User: The target is holo-[acyl-carrier-protein] synthase from Actinomycetes.

Target sequence: MVGLGTDLVEIAGFAEQLHTPGTAFSEVFTSAERRAAQRKAAQSGCVEQHLAARWSVKESFIKAWSAALFGRENPVSAEKLRWQDIEVVADQWGRPSLILHEPLASIVQRSIAEVLGERFPSLVTARRGAPSCVQWHVSMSHDGAYATATVIAEVSGK

Starting minibinder: NTVRVTLLSSDAGFGKYVVELEFKGKRYKPWKLAWGPPGRDPESFAFSFFISRETFASEADYEEAKRLVREAVAEVRRQ

The two are predicted to dock like this:
Amino acid sequence: MVGLGTDLVEIAGFAEQLHTPGTAFSEVFTSAERRAAQRKAAQSGCVEQHLAARWSVKESFIKAWSAALFGRENPVSAEKLRWQDIEVVADQWGRPSLILHEPLASIVQRSIAEVLGERFPSLVTARRGAPSCVQWHVSMSHDGAYATATVIAEVSGK
Amino acid sequence: NTVRVTLLSSDAGFGKYVVELEFKGKRYKPWKLAWGPPGRDPESFAFSFFISRETFASEADYEEAKRLVREAVAEVRRQ
């Protein structure tokens, strides 16, 4: 484990911003994420809690990525970060996962690999420059007034 | 034009802010935005404006409003 991030979202405030006239906040979600939240809302009656949970995942991802870069600056240009590139998906049983889209996926992978090479130079050399693959683990929940998520960055050598 | 920024929280270099903007006589409802951890490139922050271009009369106005907010948030981050 090379990074951990967690976030807490107050659902009412999230919903208020999402529905404010003139906002672009809803653009953080992909069409697939919006459709998935709508499907869950068919039973729960509330789309906002499902979107808030997904937003907490995106924020937790940034924190987990930042933690993995401890002691180094984040290389992402503000103009290159698109929140839709951090896409929350779920399997048929509702288990959450993350898909990173380009160009963010390459930037994230390269930034973490660079820090690993500085901290563990003999390990990187022994692996003959084969880049470690970062795996992302996601859990999210909502209850009452809040949604939350945890994201873990894991480097797999195998 | 006026911009007021209040820091809500900062964690792992990731900041959440409330922004109050008055631009060319229009007062925007206060909103939250996020700016990510500092990067090697001064422009590498994950600055997210979250106000629709369509609420501005021109592209130039949109870019100027975005610049004013970015600078106000950057000033708060430096403190």

Reply: All structures and outcomes here are computed predictions, not measurements.

User: What do the binder changes Arg27Ser, Arg40Ala and Phe47Leu do in the first trial?

Reply: Arg40 lies against target Glu73 and hydrogen-bonds to it through its backbone, Phe47 grazes target Ala78, and Arg27 has no stable partner. The variant ranks higher and becomes the reference, the design that further changes build on and are compared with. None of the new residues holds a contact. The binder shifts and its Glu43 leaves target Glu79, which may ease repulsion, but no single change can be credited.

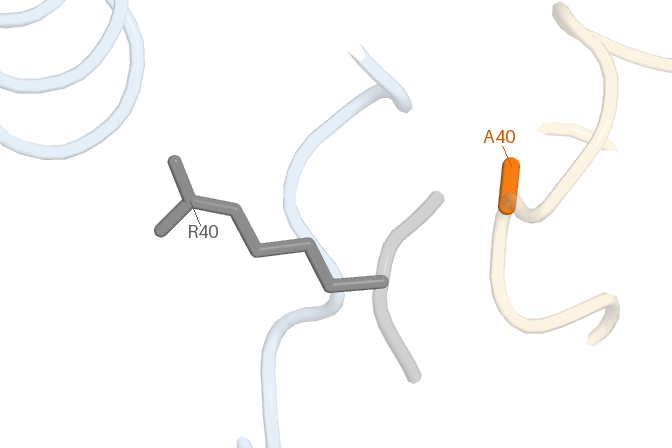
Arg40Ala is shown with the old binder overlaid on the new pose, the old side chain gray and the new orange; target residues, otherwise blue, are too distant to appear. In every panel, a dashed line is a polar contact in that particular model; the text goes by what most predictions agree on, which may be fewer bonds.

User: What about Glu22Asp, Pro30Ser and Phe45Lys?

Reply: Only Phe45 has steady partners, target Ile62, Trp65 and Leu81. Predicted affinity decreases, so the reference stays. Lys45 finds no partner and the pose moves, plausibly because a charged side chain suits that hydrophobic patch poorly.

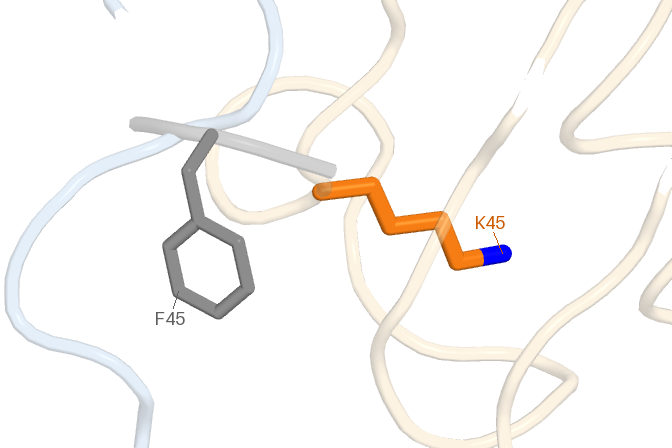
Phe45Lys is shown with the old binder overlaid on the new pose and no target residue near enough to draw.

User: And Glu22Asp and Pro30Ser with Lys32Ala?

Reply: Of these positions, only Lys32 engages the target, through a backbone hydrogen bond to Gln17. This design ranks better and becomes the reference. In a shifted pose, Ala32 loses that bond, Ser30 brushes target Gln17, and binder Trp31 takes up a backbone bond to Gln17 while settling against it and target Phe14. Burying Trp31 may explain the gain. Since the two shared changes are tolerated here, Phe45Lys probably caused the previous loss.

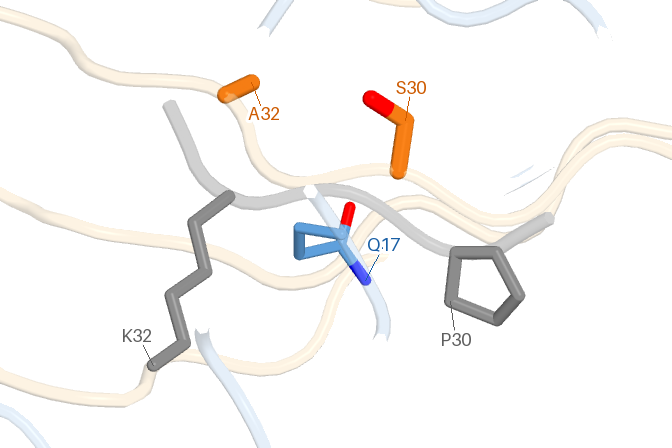
Lys32Ala and Pro30Ser appear beside target Gln17, with the old binder overlaid on the new pose.

User: How do Phe14Ser, Trp35Gln and Ile51Ala fare?

Reply: Binder Phe14 rests against target Glu59, Ile62 and Lys63. Trp35 meets target Ile62, Trp65, Ser66 and Asn74, hydrogen-bonding to Ser66, while Ile51 skims target Gly22 and Ala24. The variant ranks far lower. Ser14 has no lasting contact, Gln35 scarcely reaches Ile62, and Ala51 behaves like Ile51. Removing two aromatic rings from the same target helix is the likely cost.

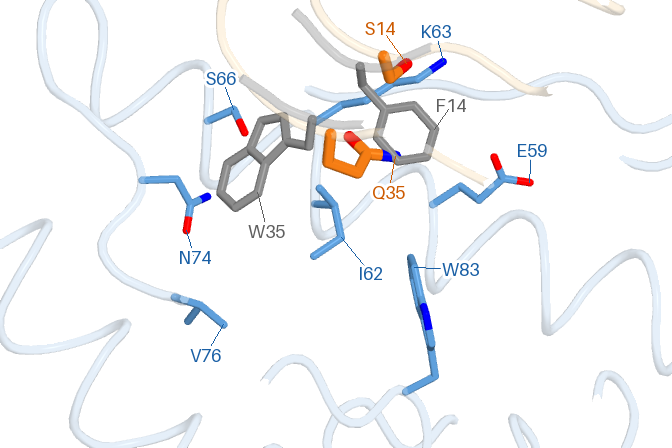
Trp35Gln and Phe14Ser are shown with target Glu59, Ile62, Lys63, Ser66 and Asn74.

User: What does Ala46Pro do alone?

Reply: Ala46, in a binder loop, touches target Ala78. With proline, the design is predicted to bind more tightly and becomes the reference. Pro46 sits against target Ser77. Binder Trp35 trades target Trp65 and Ser66 for Ser77 and a hydrogen bond to the Val76 backbone, and binder Lys29 gains a salt bridge to target Glu16. Proline restricts the backbone, so it may hold the loop in a shape that fits the opposing target loop.

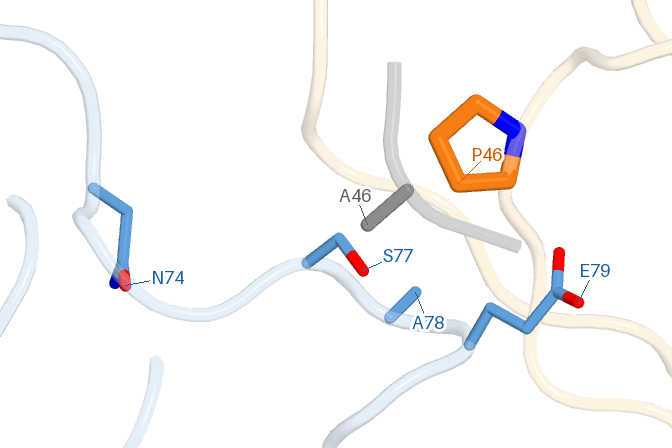
Ala46Pro is shown with target Asn74, Ser77, Ala78 and Glu79.

User: What follows from Trp31Phe, Pro46Leu and Ser48His?

Reply: Trp31 nestles among target Phe14, Gln17, Phe25 and Trp55, Pro46 touches target Ser77, and Ser48 hydrogen-bonds to target Trp83 and the Ala78 backbone. Predicted affinity decreases sharply. Phe31 misses Trp55, His48 keeps the Trp83 bond but loses the other, and Leu46 touches Ser77 and Ala78. Binder Trp35 also loses its bond to target Val76. A smaller ring and a looser loop could both contribute.

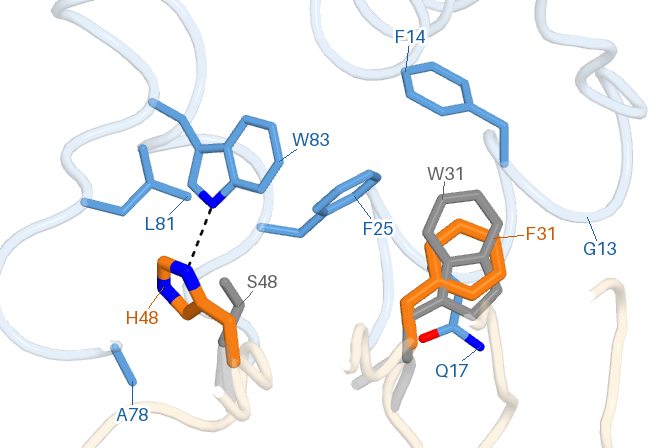
Trp31Phe and Ser48His appear with target Phe14, Gln17, Phe25, Ala78 and Trp83.

User: How about Lys29Thr, Trp35Lys and Arg70Asn?

Reply: Lys29 and Arg70 form salt bridges with target Glu16 and Glu79, respectively, and Trp35 now fits among target Ile62, Asn74, Ser77, Ala78, Leu81 and Trp83. The result ranks far worse. Both bridges vanish, and Lys35 bonds to the target backbone at Asn74 and Val76 but gives up the hydrophobic contacts. Lost burial and lost charge pairing may each matter.

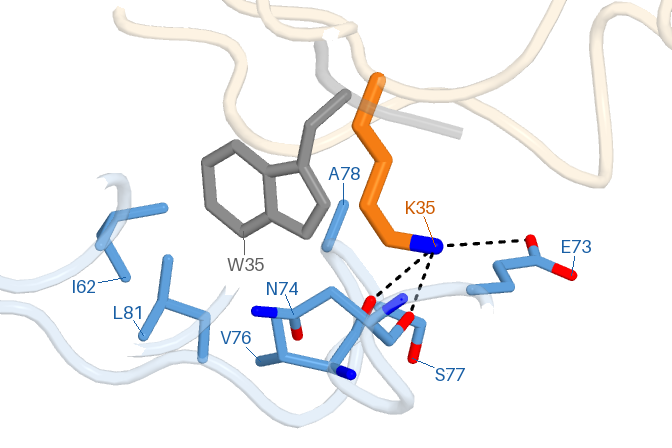
Trp35Lys is shown with target Ile62, Asn74, Val76 and Leu81.

User: And Leu33Lys by itself?

Reply: Leu33, on the binder's third strand, leans against target Trp55 and Trp83. The variant is predicted to bind much more weakly. Lys33 still reaches both rings and even adds a salt bridge to target Glu59. That pairing probably fails to repay the cost of stripping water from a charge in an aromatic site.

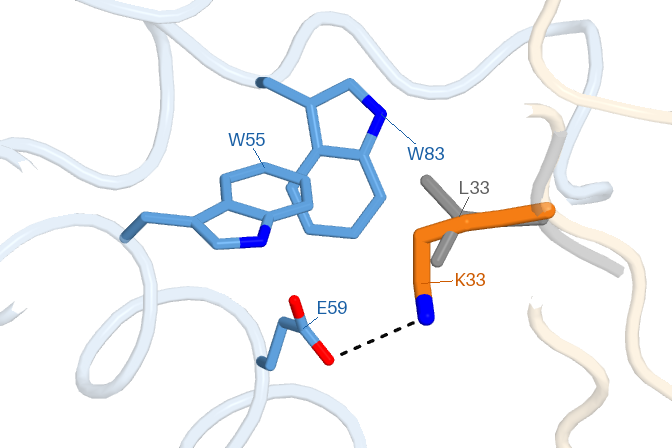
Leu33Lys appears with target Trp55, Glu59 and Trp83.

User: What happens with Leu33Ala, Ala34Ser and Phe50Tyr?

Reply: Leu33 touches those two tryptophans, and Ala34 grazes target Ala78. Phe50 contacts target Phe25, Val28 and Trp83, with backbone bonds to Thr23 and Ala24. This combination ranks lower. Ala33 loses both tryptophans, Ser34 changes little, and Tyr50 keeps most contacts but meets Trp83 through a hydrogen bond. Reduced nonpolar contact around Trp83 is a plausible cause.

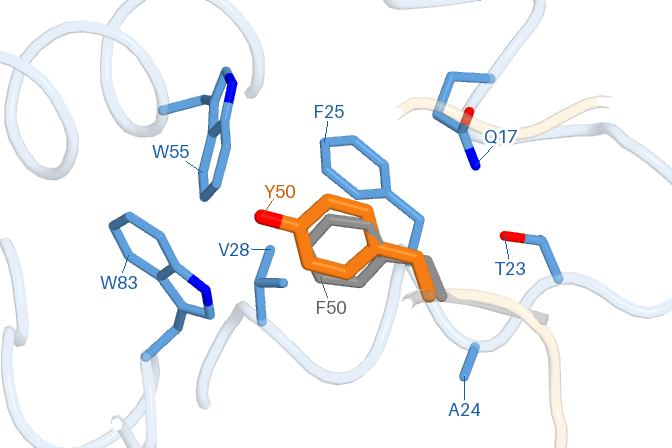
Phe50Tyr is shown with target Thr23, Ala24, Phe25, Val28 and Trp83.

User: What of Ser30His, Pro46Gln and Leu47Glu?

Reply: Ser30 lightly touches target Gln17, Pro46 meets target Ser77, and Leu47 skirts target Ala78 and Glu79. The design is far inferior by the score. His30 bonds to Gln17 and reaches target Thr20 and Thr23, the other two keep their partners, and binder Trp35 loses target Asn74. These contacts hardly explain the drop, though losing proline's rigidity or placing an acid near Glu79 might.

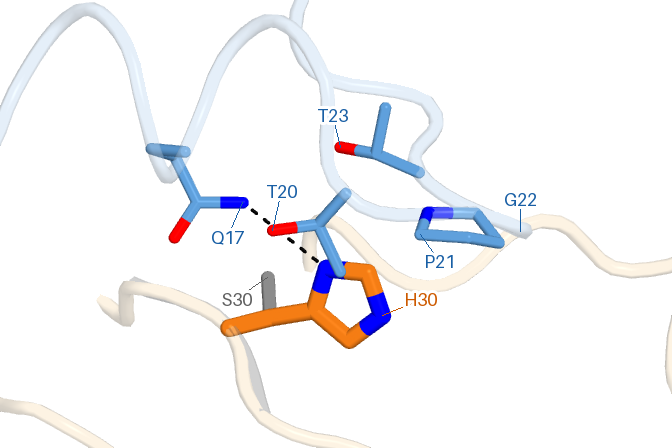
Ser30His appears with target Gln17, Thr20 and Thr23.

User: How do Lys16Arg, Trp31Phe and Pro46His compare?

Reply: Lys16 pairs with target Glu59, Trp31 occupies its aromatic site, and Pro46 adjoins target Ser77. Predicted affinity decreases. Arg16 adds a bridge to target Asp7, but Phe31 loses target Phe14, Trp55 and the Gln17 bond. His46 moves to target Val76 and Leu81, and binder Trp35 loses its Val76 bond. Those losses seem to outweigh the extra bridge.

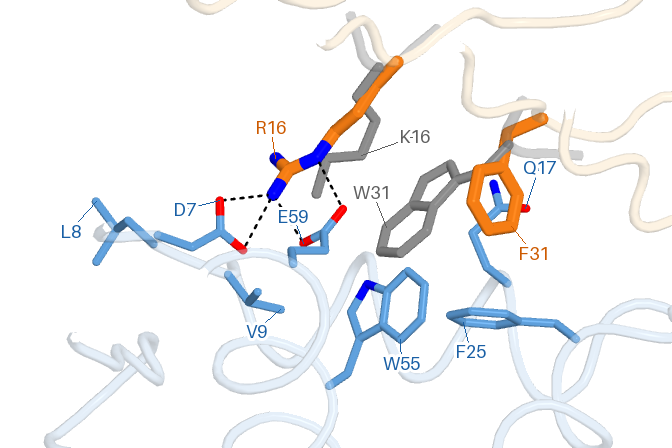
Trp31Phe and Lys16Arg are shown with target Asp7, Gln17, Phe25, Trp55 and Glu59.

User: What about Leu33Trp, Ser52Leu and Thr55Asn?

Reply: Leu33 contacts target Trp55 and Trp83, Ser52 bonds backbone to backbone with target Gly22, and Thr55 rests on that glycine. The variant ranks worse. Yet Trp33 adds target Phe25 and a bond to Glu59, Leu52 spreads over target Gly22 to Ala24, and Asn55 bonds to Gly22. Binder Ser48 and Phe50 lose their respective bonds to target Ala78 and Thr23, so added bulk may unsettle them.

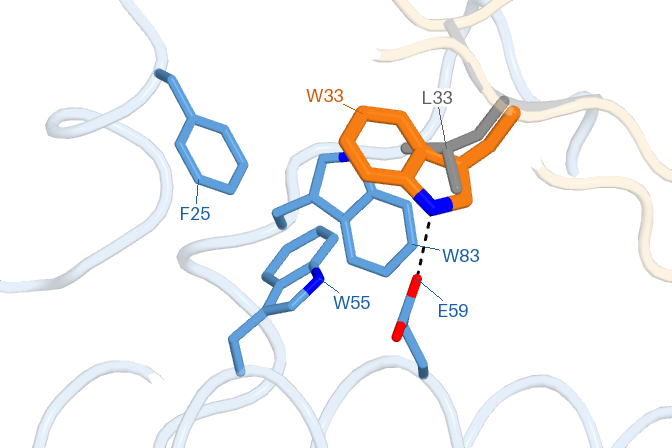
Leu33Trp appears with target Phe25, Trp55, Glu59 and Trp83.

User: And Pro37Ser, Leu47Ser and Phe50Pro?

Reply: Pro37 grazes target Glu73, Leu47 grazes target Ala78 and Glu79, and Phe50 lies against target Phe25, Val28 and Trp83. Predicted affinity decreases greatly. Ser37 gains a backbone bond to Glu73, and Ser47 only skims Glu79. Pro50 keeps the backbone bonds but loses Val28 and Trp83, while binder Ser48 loses its hydrogen bonds. The missing aromatic ring is a likely contributor.

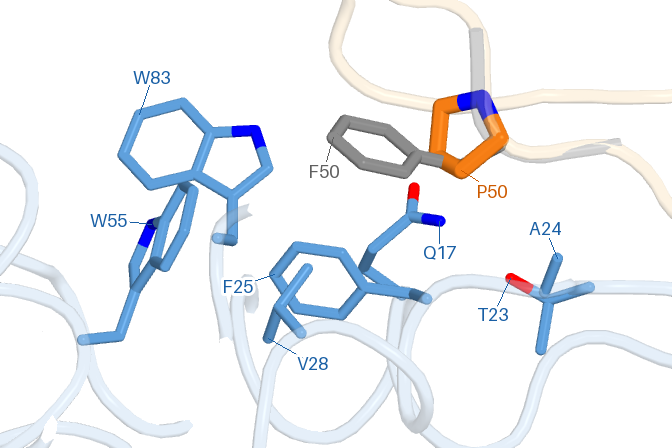
Phe50Pro is shown with target Ala24, Phe25, Val28 and Trp83.

User: What does Trp35Ile do alone?

Reply: Trp35 spans target Ile62, Trp83 and the loop between them, bonding to the Val76 backbone. The isoleucine design is inferior by the score. Ile35 retains target Ile62, Asn74 and Ala78 but loses Ser77, Leu81, Trp83 and the bond. Being hydrophobic is apparently not enough without the indole's reach and hydrogen-bond donor.

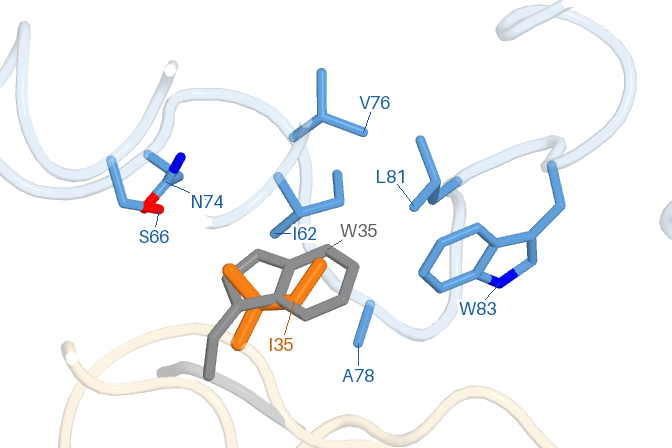
Trp35Ile appears with target Ile62, Asn74, Val76, Ala78, Leu81 and Trp83.

User: And Phe50Met alone?

Reply: Phe50 sets its ring against target Phe25, Val28 and Trp83 and its backbone along Thr23 and Ala24. With methionine, the design ranks far lower. Only the Phe25 contact and Ala24 bond survive there, and binder Ser48 loses its bond to target Ala78. This isolated change suggests that a flexible chain cannot fill the site as a broad, rigid ring does.

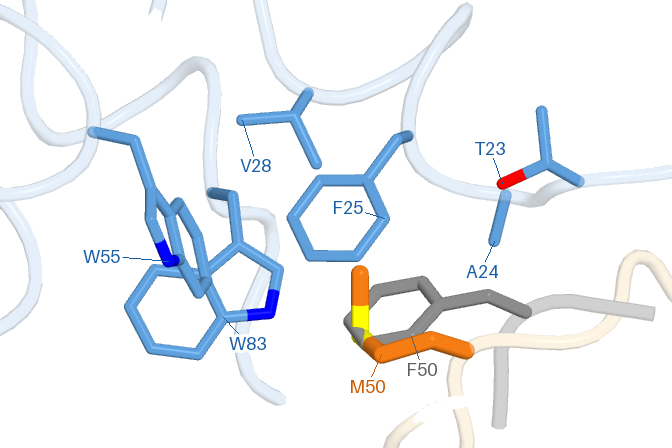
Phe50Met is shown with target Thr23, Ala24, Phe25, Val28 and Trp83.

User: How do Leu33Arg, Pro46Ala and Ser48Ile fare?

Reply: Leu33 meets target Trp55 and Trp83, Pro46 meets target Ser77, and Ser48 bonds to target Ala78 and Trp83. This variant is predicted to bind more weakly. Arg33 abandons the tryptophans for a bridge to target Glu59, Ala46 returns to Ala78, and Ile48 touches Trp83 without hydrogen bonding. Binder Trp35 also sheds contacts. Again, a new salt bridge seems unable to offset a poorer fit.

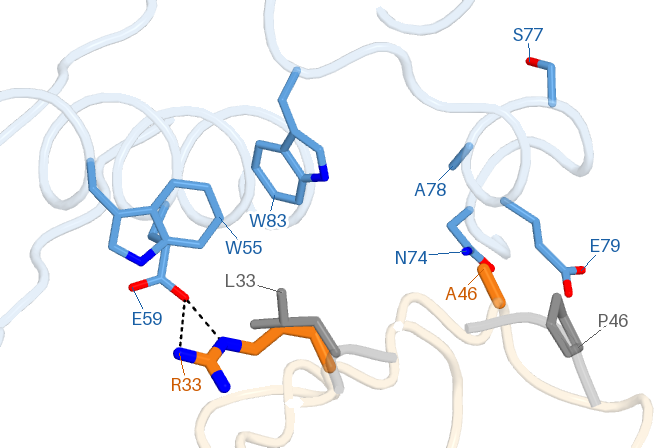
Leu33Arg and Pro46Ala appear with target Trp55, Glu59, Ser77, Ala78 and Trp83.

User: What happens with Pro46Ala, Phe50Pro and Ser52Arg?

Reply: Pro46 touches target Ser77, Phe50 covers target Phe25, Val28 and Trp83, and Ser52 bonds to target Gly22. The design ranks far worse. Arg52 adds a bridge to target Glu27 and a bond to Thr23, but Pro50 loses Val28 and Trp83. Ala46 shifts to target Ala78, and binder Trp35 loses its bond to target Val76. The single-change trials suggest that both Phe50 and Pro46 are missed.

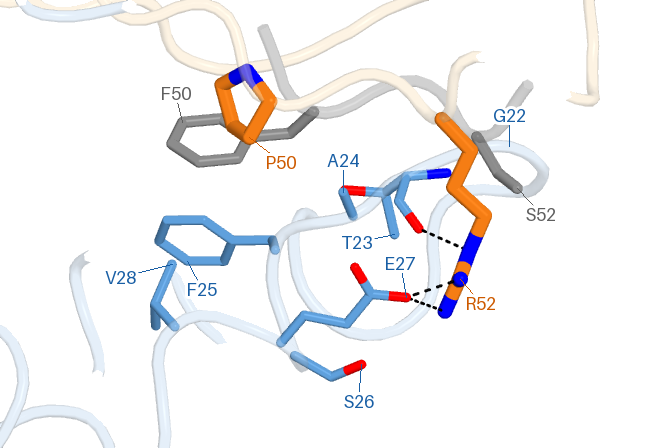
Phe50Pro and Ser52Arg are shown with target Gly22, Thr23, Phe25, Glu27 and Val28.

User: Which design is best overall, and what does this target want?

Reply: The reference established by Ala46Pro ranks far higher than the start. It also carries Glu22Asp, Arg27Ser, Pro30Ser, Lys32Ala, Arg40Ala and Phe47Leu.

Its sequence: NTVRVTLLSSDAGFGKYVVELDFKGKSYKSWALAWGPPGADPESFPLSFFISRETFASEADYEEAKRLVREAVAEVRRQ

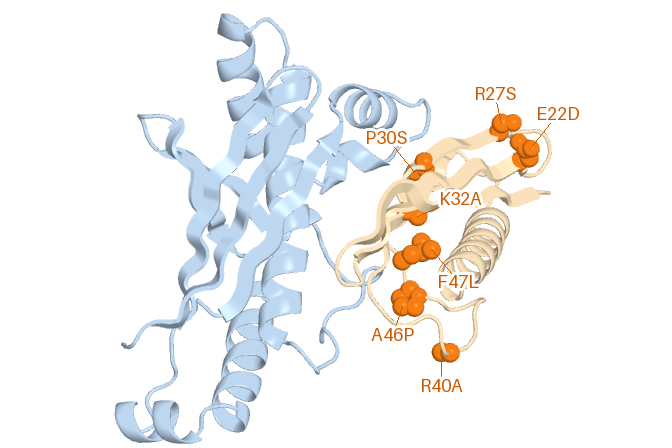
The final complex shows the target in pale blue and the binder in pale orange, with side chains that differ from the start as orange spheres.

The predictions favor well-fitted hydrophobic side chains around target Trp83: binder Phe50 toward target Phe25 and Val28, binder Trp35 between target Ile62 and the Val76 loop, and binder Leu33 beside target Trp55. Proline at binder position 46 appears to support this arrangement. Single changes back all four choices.

With less certainty, since they change only in combinations, the predictions favor keeping the binder's aromatic Phe14 and Trp31 and its small, hydrogen-bonding Ser48. In the modelled complex, binder positions 50 and 52 bond to the target backbone, while binder Asp11, Lys16, Lys29 and Arg70 pair with target Lys63, Glu59, Glu16 and Glu79, respectively.

The changes to avoid, by these predictions, are a positive charge at binder position 33 or probably 45, smaller side chains at 35 or 50, and extra polar contacts gained at the expense of hydrophobic fit.